Client: The target is a DUF5085 family protein from Macrococcus canis, and the site is mostly strands and loops.

Its sequence is: MPEIDMILLPDCAKIELELEKDTWLSDFYEINNFFIDREYYQTGPVVFTKEFLSLDADKYIVYVPLNKEIQDIPELKLQYEELLHVLPTVSTKCLDEDDFEAAYESIREFCKESDLIITNNNFYHVMLDYPGGVLFEIHAQVEAGDSFE

The starting antibody Fv is: VH: DVQLQESGPSLVKPSQTLSLTCSVTGDPFTNEYWSWIRKFPGNRLEYMGFVIYDIFTFYNPSLKSRISITRDTSKNQYYLDLNSVTTEDTATYYCANDLFEYWGQGTLVTVSA VL: DIVLTQSPATLSVTPGNSVSLSCRASQSVSRNLHWYQQKSHESPRLLIKYATRLASGIPSRFSGSGSGTDFTLSINSVETEDFGMYFCQQLKKLLMTFGGGTKLEIK

Modelled complex:
């Protein structure tokens, strides 16, 4: 059930990637190895946005929260983001990628019923670890609709 | 830089409404919401809630429907109303910005008959 | 609600010695934990943000560590101006909560 929420993560590496639709999750695990090898450690959930690129690939913006500041690496399309702060959001949870479209629709219905405007249709996906796998928390950034005036 | 100042009565009778004002000066650049926090005798801090714009609110469930936080956009002021107060609402009340880097000086409100 | 448990409740220290204060969360708060100092009759003063980042204007003898559920505030070579109350705060959920505090007092 959708609810009002936020995203707050300090010291993120922001990485622009083009990933294949059938390997993107394993590619995310490879990103973590890159950081560990350089003595950077993930301190919170990975967050990503996904845009259509082609039938075989999508464009991702991936935020990896780290233990410390990282220098920009333009060759890898990696930028330091001091704070990922998105408030307010409407969020809901789902268990896997097959459920993303239903989660998006649920958020849109909640926003419509609540007179909220989605300000960016490129939703954030928060990857939460739990026993048995990964849970996705989907966020849409919102603002108040016209009727609140 | 940003400065916050709480104002309002220092003494309120039980069953009345406690009303406080937070005045903000020094241009709040990217800060979109402002919070109220209170400190009870015995050093317990309690987050009360926030308002974004003048319509998005979040309230501590322990305060139920007694609390209202509002904004006057023309005066750059934020208001706390706490209804039906009891002696248990005696506390020092603070306002703070969204990242808690700036706090007001605090105002002690005593609820007493 | 996320409960923050601070220990010890009171810590007596001779100036010049180093101390560590503990804050433990009932569930993971990632790095979303702030530390505050509050002296008598003053507002809280932000010391450490996001578990490890020194806030602006805070002396480097203060440091923070931890993520997840276990957090530590360290003060290297305590000075007489450092005694007072210390609080942790989680910002993981919209219902933000504070620890019960540690009183740092002169021995």
């Amino acid at each position: 059930m959708p609810e009002i929420d936020m995203i707050l993560l300090p010291d993120c590496a922001k990485i622009e990637l083009e990933l294949e639709k059938d390997t993107w999750l394993s590619d995310f695990y490879e990103i973590n190895n890159f950081f560990i090898d350089r003595e950077y450690y993930q301190t919170g959930p990975v967050v990503f946005t996904k845009e259509f690129l082609s039938l075989d690939a999508d464009k991702y913006i991936v935020y990896v929260p780290l233990n410390k500041e990282i220098q920009d690496i333009p060759e890898l399309k990696l930028q330091y983001e001091e704070l990922l702060h998105v408030l307010p959001t409407v969020s809901t949870k789902c268990l896997d990628e097959d459920d993303f479209e239903a989660a998006y629709e649920s958020i849109r219905e909640f926003c419509k019923e609540s007179d909220l405007i989605i300000t960016n249709n490129n939703f954030y996906h928060v990857m939460l670890d739990y026993p048995g796998g990964v849970l996705f928390e989907i966020h849409a950034q919102v603002e108040a609709g016209d009727s609140f005036e | 830089d940003v400065q916050l100042q709480e104002s309002g009565p220092s003494l309120v009778k039980p069953s009345q409404t406690l009303s406080l004002t937070c005045s903000v000066t020094g241009d709040p650049f990217t800060n979109e919401y402002w919070s109220w926090i209170r400190k009870f005798p015995g050093n317990r801090l309690e987050y009360m809630g926030f308002v974004i714009y003048d319509i998005f609110t979040f309230y501590n469930p322990s305060l139920k429907s007694r609390i209202s936080i509002t904004r006057d956009t023309s005066k750059n002021q934020y208001y706390l109303d706490l209804n039906s107060v009891t002696t248990e609402d005696t506390a020092t009340y603070y306002c703070a910005n969204d990242l808690f880097e700036y706090w007001g000086q605090g105002t002690l409100v005593t609820v007493s008959a | 609600d996320i409960v923050l448990t601070q220990s010890p409740a009171t810590l007596s220290v001779t100036p010049g010695n180093s101390v560590s204060l503990s804050c433990r969360a009932s569930q993971s708060v990632s790095r979303n934990l702030h530390w505050y100092q509050q002296k008598s009759h003053e507002s809280p003063r932000l010391l450490i943000k996001y578990a490890t980042r020194l806030a602006s204007g805070i002396p480097s003898r203060f440091s923070g560590s931890g993520s997840g559920t276990d957090f530590t505030l360290s003060i290297n070579s305590v000075e007489t101006e450092d005694f007072g109350m210390y609080f942790c705060q989680q910002l993981k959920k919209l219902l933000m909560t504070f620890g019960g505090g540690t009183k740092l007092e002169i021995k």

Consultant: HC and LC mark the binder's heavy and light chains, each numbered sequentially; unprefixed residues are the target's. The site combines nonpolar residues such as I4, L8, L83, L87 and P88 with acidic D11, E82 and E143. All structures and binding changes here come from computational prediction, not measurement.

Client: In the first round, indicate whether R to H at LC position 53, with L to I at LC position 91, raises, lowers or preserves predicted binding.

Consultant: It lowers predicted binding sharply. LC R53 forms salt bridges with D11 and E82, while LC L91 grazes M6 and L8. The variant cannot be placed reliably. Short, mostly neutral histidine probably sacrifices the charge pairing, though either mutation could be responsible.

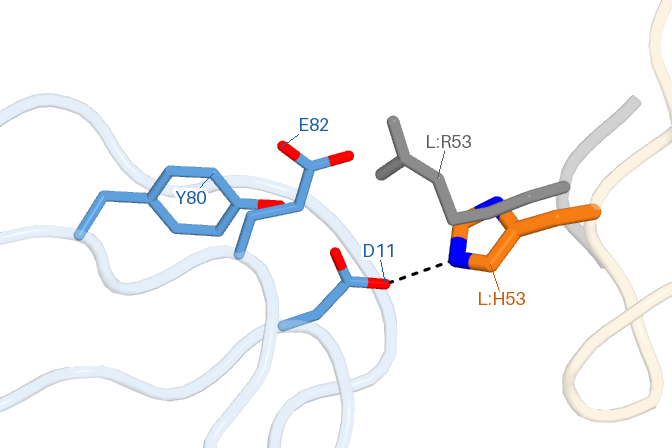
R to H at LC position 53, with the old side chain gray, the new one orange, and target D11, Y80 and E82 blue. Only one of the repeated predictions is pictured each time, with dashes for its possible hydrogen bonds; the discussion ignores those that don't recur across predictions.

Client: Say whether R to K at LC position 31 raises modelled binding.

Consultant: It doesn't; predicted binding is flat, so the starting design remains the current lead. Lysine keeps the D11 salt bridge and T43 packing, loses P10, and moves a hydrogen bond from the backbone of L66 to that of N67. The retained charge and some new packing elsewhere may compensate.

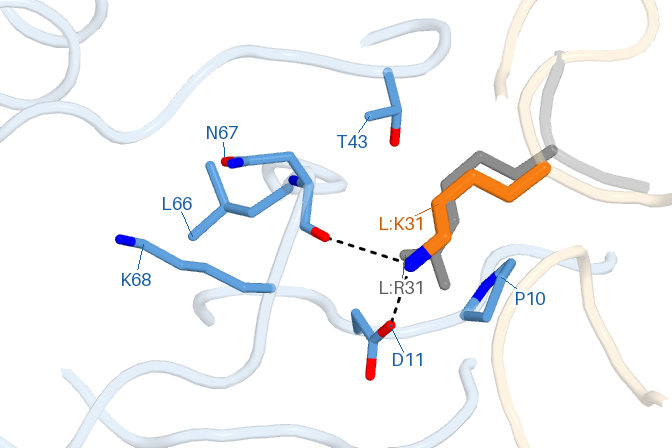
R to K at LC position 31, near target D11, T43, L66 and N67.

Client: What affinity change is expected from F to E at HC position 56 plus L to M at LC position 94?

Consultant: A large predicted decrease, with no dependable binding arrangement. HC F56 rests against I4, P88, L116 and A144, and LC L94 against I4, D5 and M6. Burying a carboxylate in that first, greasy patch is likely costly, but methionine's share is unknown.

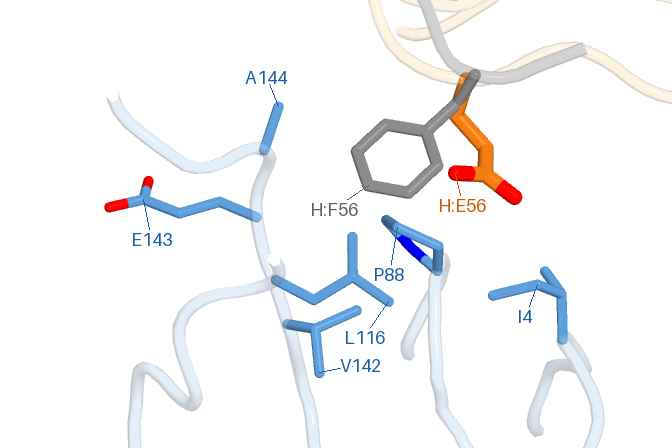
F to E at HC position 56, overlaid on the earlier pose beside target I4, P88 and L116.

Client: Evaluate the effect of I to L at HC position 55 on computed affinity.

Consultant: No discernible effect is predicted, so isoleucine stays. It only brushes A144 and F148, whereas leucine settles against F148, apparently too modest a gain to matter.

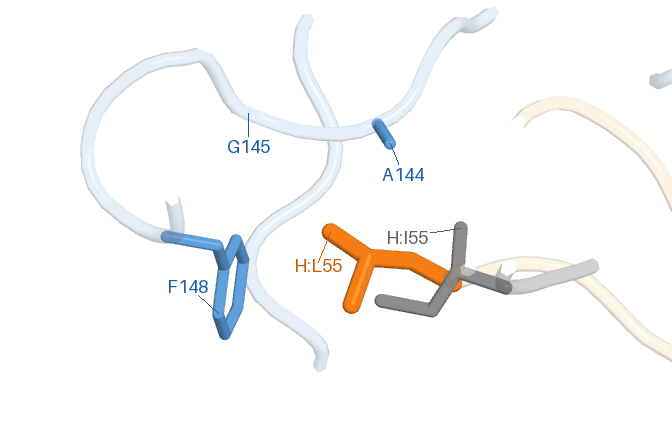
I to L at HC position 55, near target A144 and F148.

Client: Is the variant with I to Y at HC position 55 and S to A at LC position 30 expected to bind less well than the current lead?

Consultant: No, comparable binding is predicted, and neither mutation is kept. HC Y55 leans on E143 instead of skimming A144 and F148. LC S30 lightly touches T43, G44 and P45, while alanine reaches only T43. Both original side chains seem to contribute little.

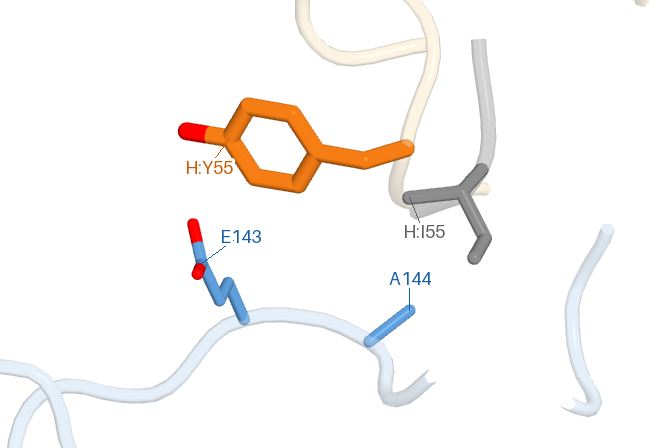
I to Y at HC position 55, near target E143 and A144, with the old binder overlaid on the new pose.

Client: Does L to H at HC position 99 improve complementarity at the interface?

Consultant: No, modelled binding worsens greatly, and no trustworthy complex emerges. This CDR-H3 leucine lies against L83, a hydrophobic pairing that a polar imidazole probably cannot replace.

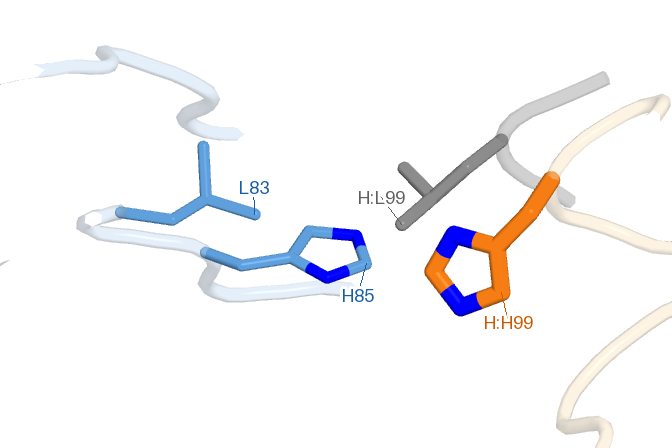
L to H at HC position 99, near target L83 and H85.

Client: Indicate whether L to W at LC position 91 raises, lowers or preserves computed binding.

Consultant: It lowers predicted binding. Leucine scarcely reaches M6 and L8, while tryptophan presses against both and adds L87. The extra contact doesn't explain the decline, though the bulky ring may crowd its neighbours.

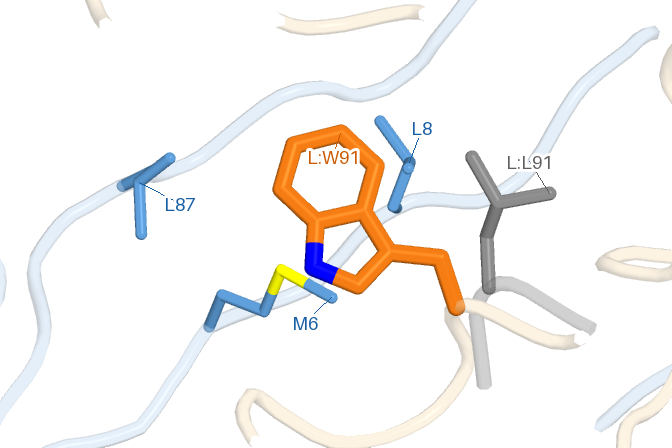
L to W at LC position 91, near target M6, L8 and L87.

Client: Say whether L to V at HC position 99, with L to T at LC position 94, raises modelled binding.

Consultant: It doesn't; predicted binding falls steeply, leaving the placement uncertain. Shorter valine may fall short of L83, and small, polar threonine may cover I4, D5 and M6 poorly. This round cannot separate the two effects.

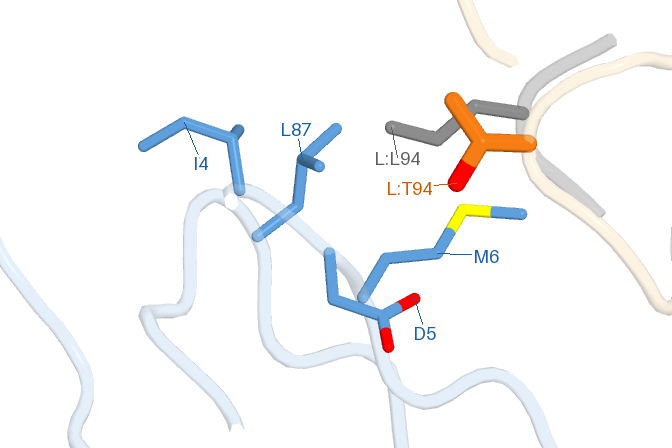
L to T at LC position 94, near target I4, D5 and M6.

Client: What is the expected affinity change for R to K at LC position 53?

Consultant: A predicted increase, making this variant the current lead. Arginine bridges to D11 and E82, while lysine here pairs only with D11. Its positive charge still suits this acidic spot, but the contacts don't account for the gain.

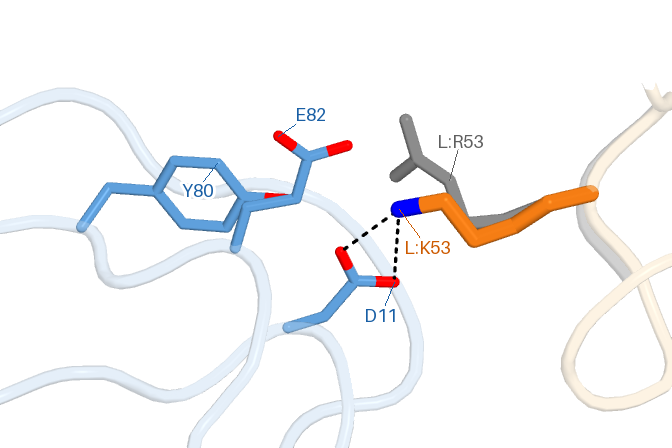
R to K at LC position 53, near target D11, Y80 and E82.

Client: Evaluate the effect of Y to V at LC position 50 together with K to Y at LC position 53.

Consultant: Predicted affinity decreases greatly, without a credible bound structure. LC Y50 spreads over L8, P10 and L83, which valine is probably too small to span, and tyrosine lacks the charge LC K53 offers D11. Either loss might suffice.

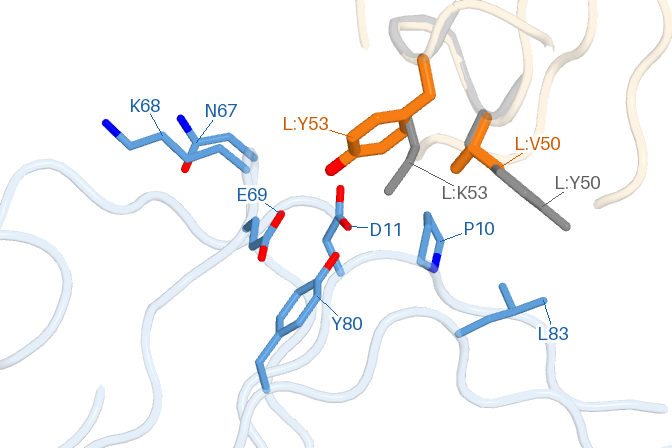
Y to V at LC position 50 and K to Y at LC position 53, overlaid on the earlier pose near target P10, D11 and L83.

Client: Is weaker binding predicted for Y to R at HC position 53 with L to G at LC position 91?

Consultant: Yes, much weaker binding is predicted, and how the binder sits is unresolved. In the current lead, HC Y53 lies against E143 and LC L91 against L8. Arginine might seem suited to E143, but the pair removes an aromatic contact and a hydrophobic one, and glycine may also loosen CDR-L3.

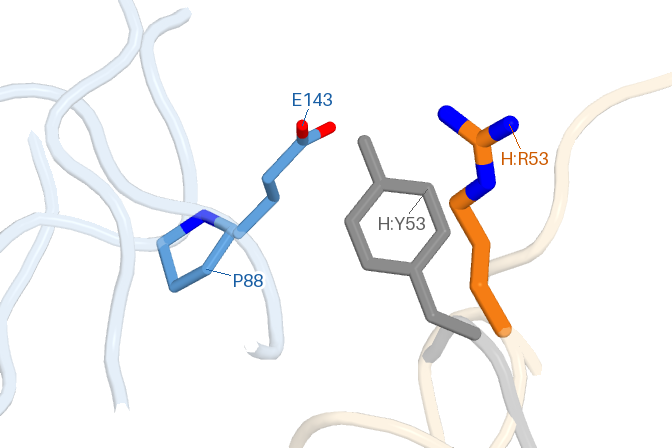
Y to R at HC position 53, overlaid on the earlier pose near target P88 and E143.

Client: Does L to F at LC position 91 improve complementarity?

Consultant: No, computed binding worsens severely, with no reliable new contacts to inspect. Leucine fits against L8, and since tryptophan also does worse, this space probably accommodates rigid aromatic rings poorly.

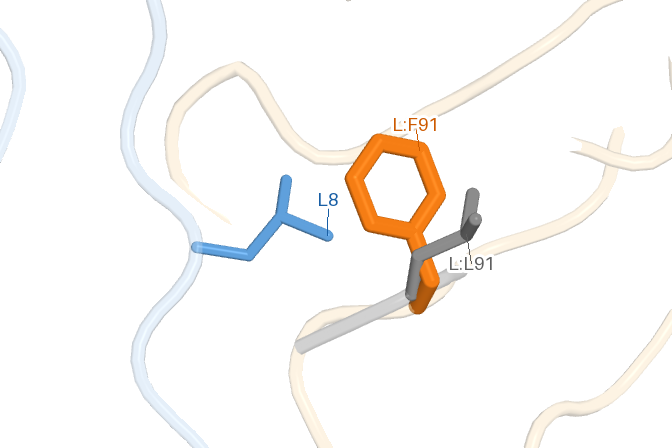
L to F at LC position 91, beside target L8.

Client: Indicate whether R to Y at LC position 31 raises, lowers or preserves modelled binding.

Consultant: It lowers predicted binding drastically, and no convincing complex forms. LC R31 pairs with D11, lies along P10 and T43, and hydrogen-bonds to the L66 backbone. Given that lysine is tolerated, a flexible, positive side chain seems to be what matters.

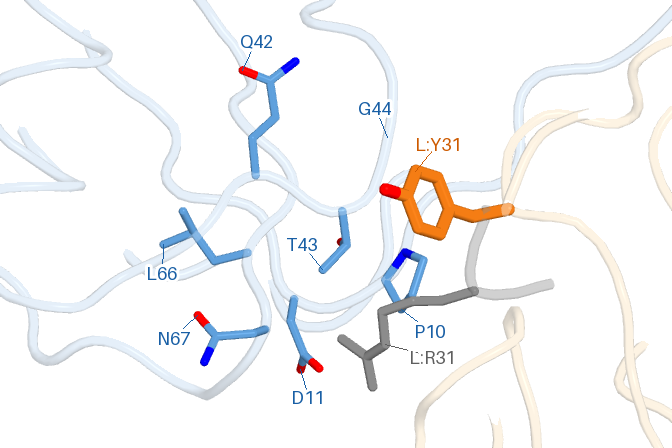
R to Y at LC position 31, near target P10, D11, T43 and L66.

Client: Say whether K to N at LC position 92 raises computed binding.

Consultant: It does in the prediction, and the mutation joins the current lead. Both residues merely skim M6, but LC N32 now nestles against L8, whose backbone it already hydrogen-bonds. The benefit may therefore be indirect, through a settling of neighbouring loops.

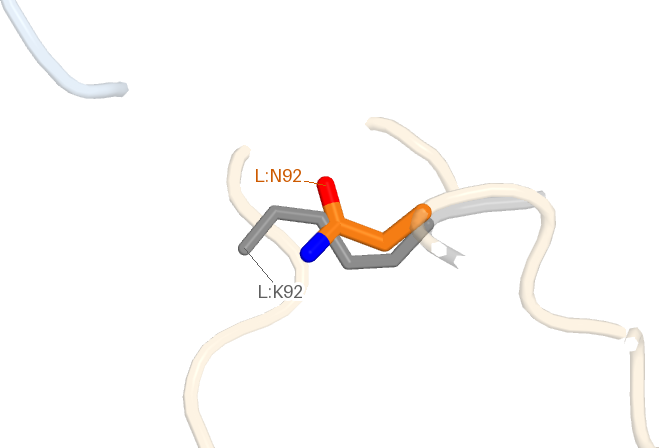
K to N at LC position 92, with no target residue close enough to draw.

Client: What affinity change is expected from I to G at HC position 55 with S to Y at LC position 30?

Consultant: A predicted increase, and both enter the current lead. LC Y30 packs against G44 and P45, which serine only grazes; such a loop can offer a ring a flat surface. HC G55 gives up most contact with F148, while HC I52 shifts from L87 to P88. HC D54 gains a hydrogen bond to the A144 backbone but nears the similarly charged E143. The ring, the CDR-H2 rearrangement or both could be helping.

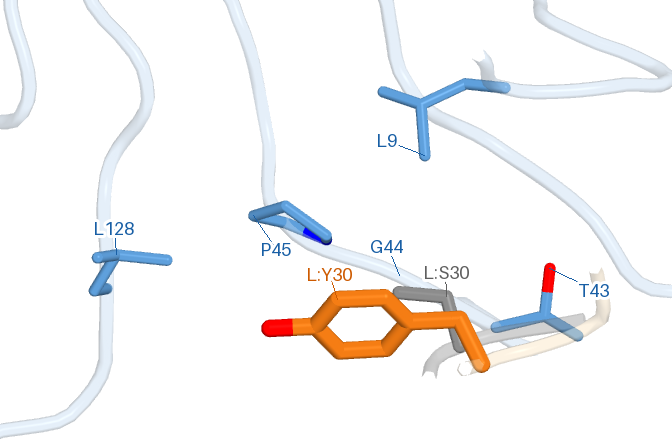
S to Y at LC position 30, near target T43, G44 and P45.

Client: Evaluate the effect of D to S at HC position 54.

Consultant: There is no discernible effect on predicted affinity, so aspartate stays. Serine removes the negative charge near E143, and HC I52 regains L87, but the hydrogen bond and packing with A144 are lost. These changes plausibly cancel.

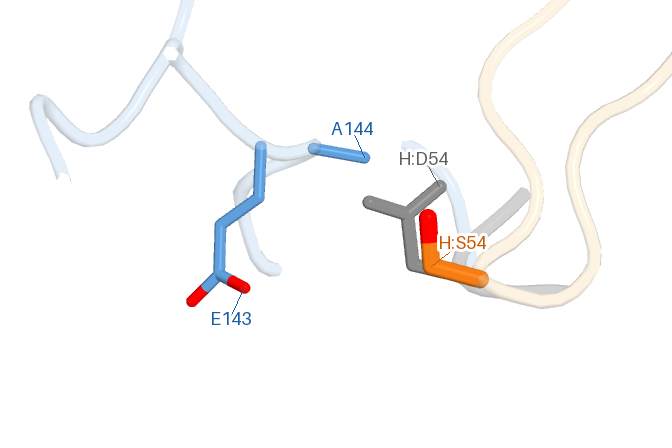
D to S at HC position 54, near target E143 and A144.

Client: Is weaker binding expected from F to I at HC position 56 with N to L at LC position 32?

Consultant: No, comparable binding is predicted, and the current lead stands. HC I56 keeps P88 and L116, trading I4 for E143, A144 and F148. LC L32 still meets L8 but loses the backbone hydrogen bond. Meanwhile LC L91 gains packing with L8, and HC D54 no longer sits close to E143, so the losses may be offset.

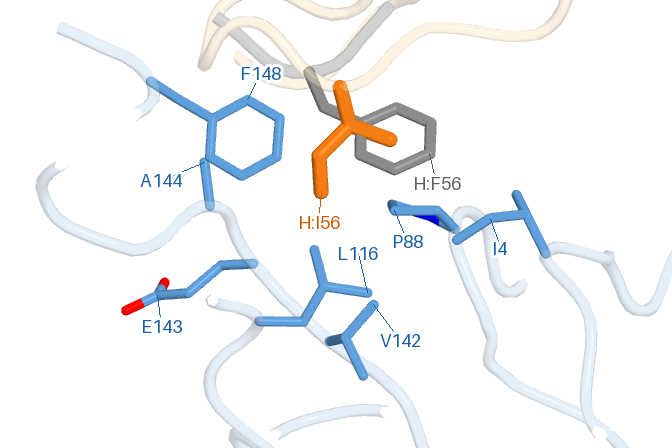
F to I at HC position 56, near target I4, P88, L116 and F148.

Client: Which design is best overall?

Consultant: The one carrying I to G at HC position 55, S to Y at LC position 30, R to K at LC position 53 and K to N at LC position 92. It is predicted to bind far better than the start, with a confidently modelled interface in which LC K53 reaches both D11 and E82.

Its sequence is: VH: DVQLQESGPSLVKPSQTLSLTCSVTGDPFTNEYWSWIRKFPGNRLEYMGFVIYDGFTFYNPSLKSRISITRDTSKNQYYLDLNSVTTEDTATYYCANDLFEYWGQGTLVTVSA VL: DIVLTQSPATLSVTPGNSVSLSCRASQSVYRNLHWYQQKSHESPRLLIKYATKLASGIPSRFSGSGSGTDFTLSINSVETEDFGMYFCQQLNKLLMTFGGGTKLEIK

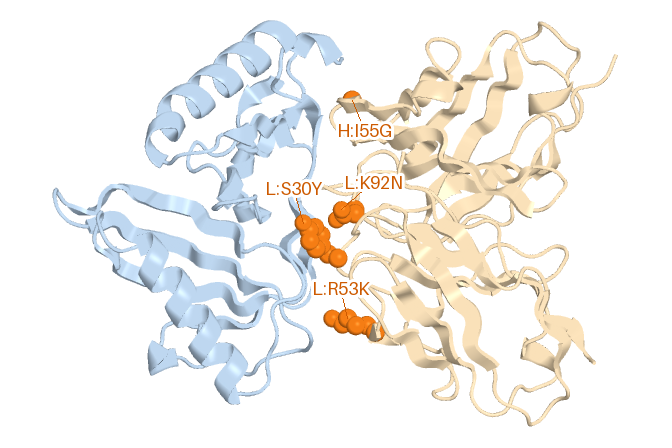
The final complex, with the target pale blue, the binder pale orange and side chains that differ from the start as orange spheres.

Client: What does this target want from a binder?

Consultant: The predictions favor positive charges around D11: arginine or lysine at LC position 31, and preferably lysine at LC position 53. They also favor hydrophobic cover, with LC Y50 and HC L99 on L83, LC L94 along I4 to M6, and a nonpolar residue at HC position 56 against P88 and L116. HC Y33 and HC F50 cover L87, though no round tests them.

Asparagine is favored at LC position 92, as is LC Y30 combined with HC G55. The predictions argue against aromatics in place of LC L91, tyrosine at LC position 31 and histidine at HC position 99. Less certainly, because the evidence comes from paired mutations, they discourage an acid at HC position 56, a neutral residue at LC position 53, and smaller side chains at LC positions 50, 91 and 94 or HC position 99.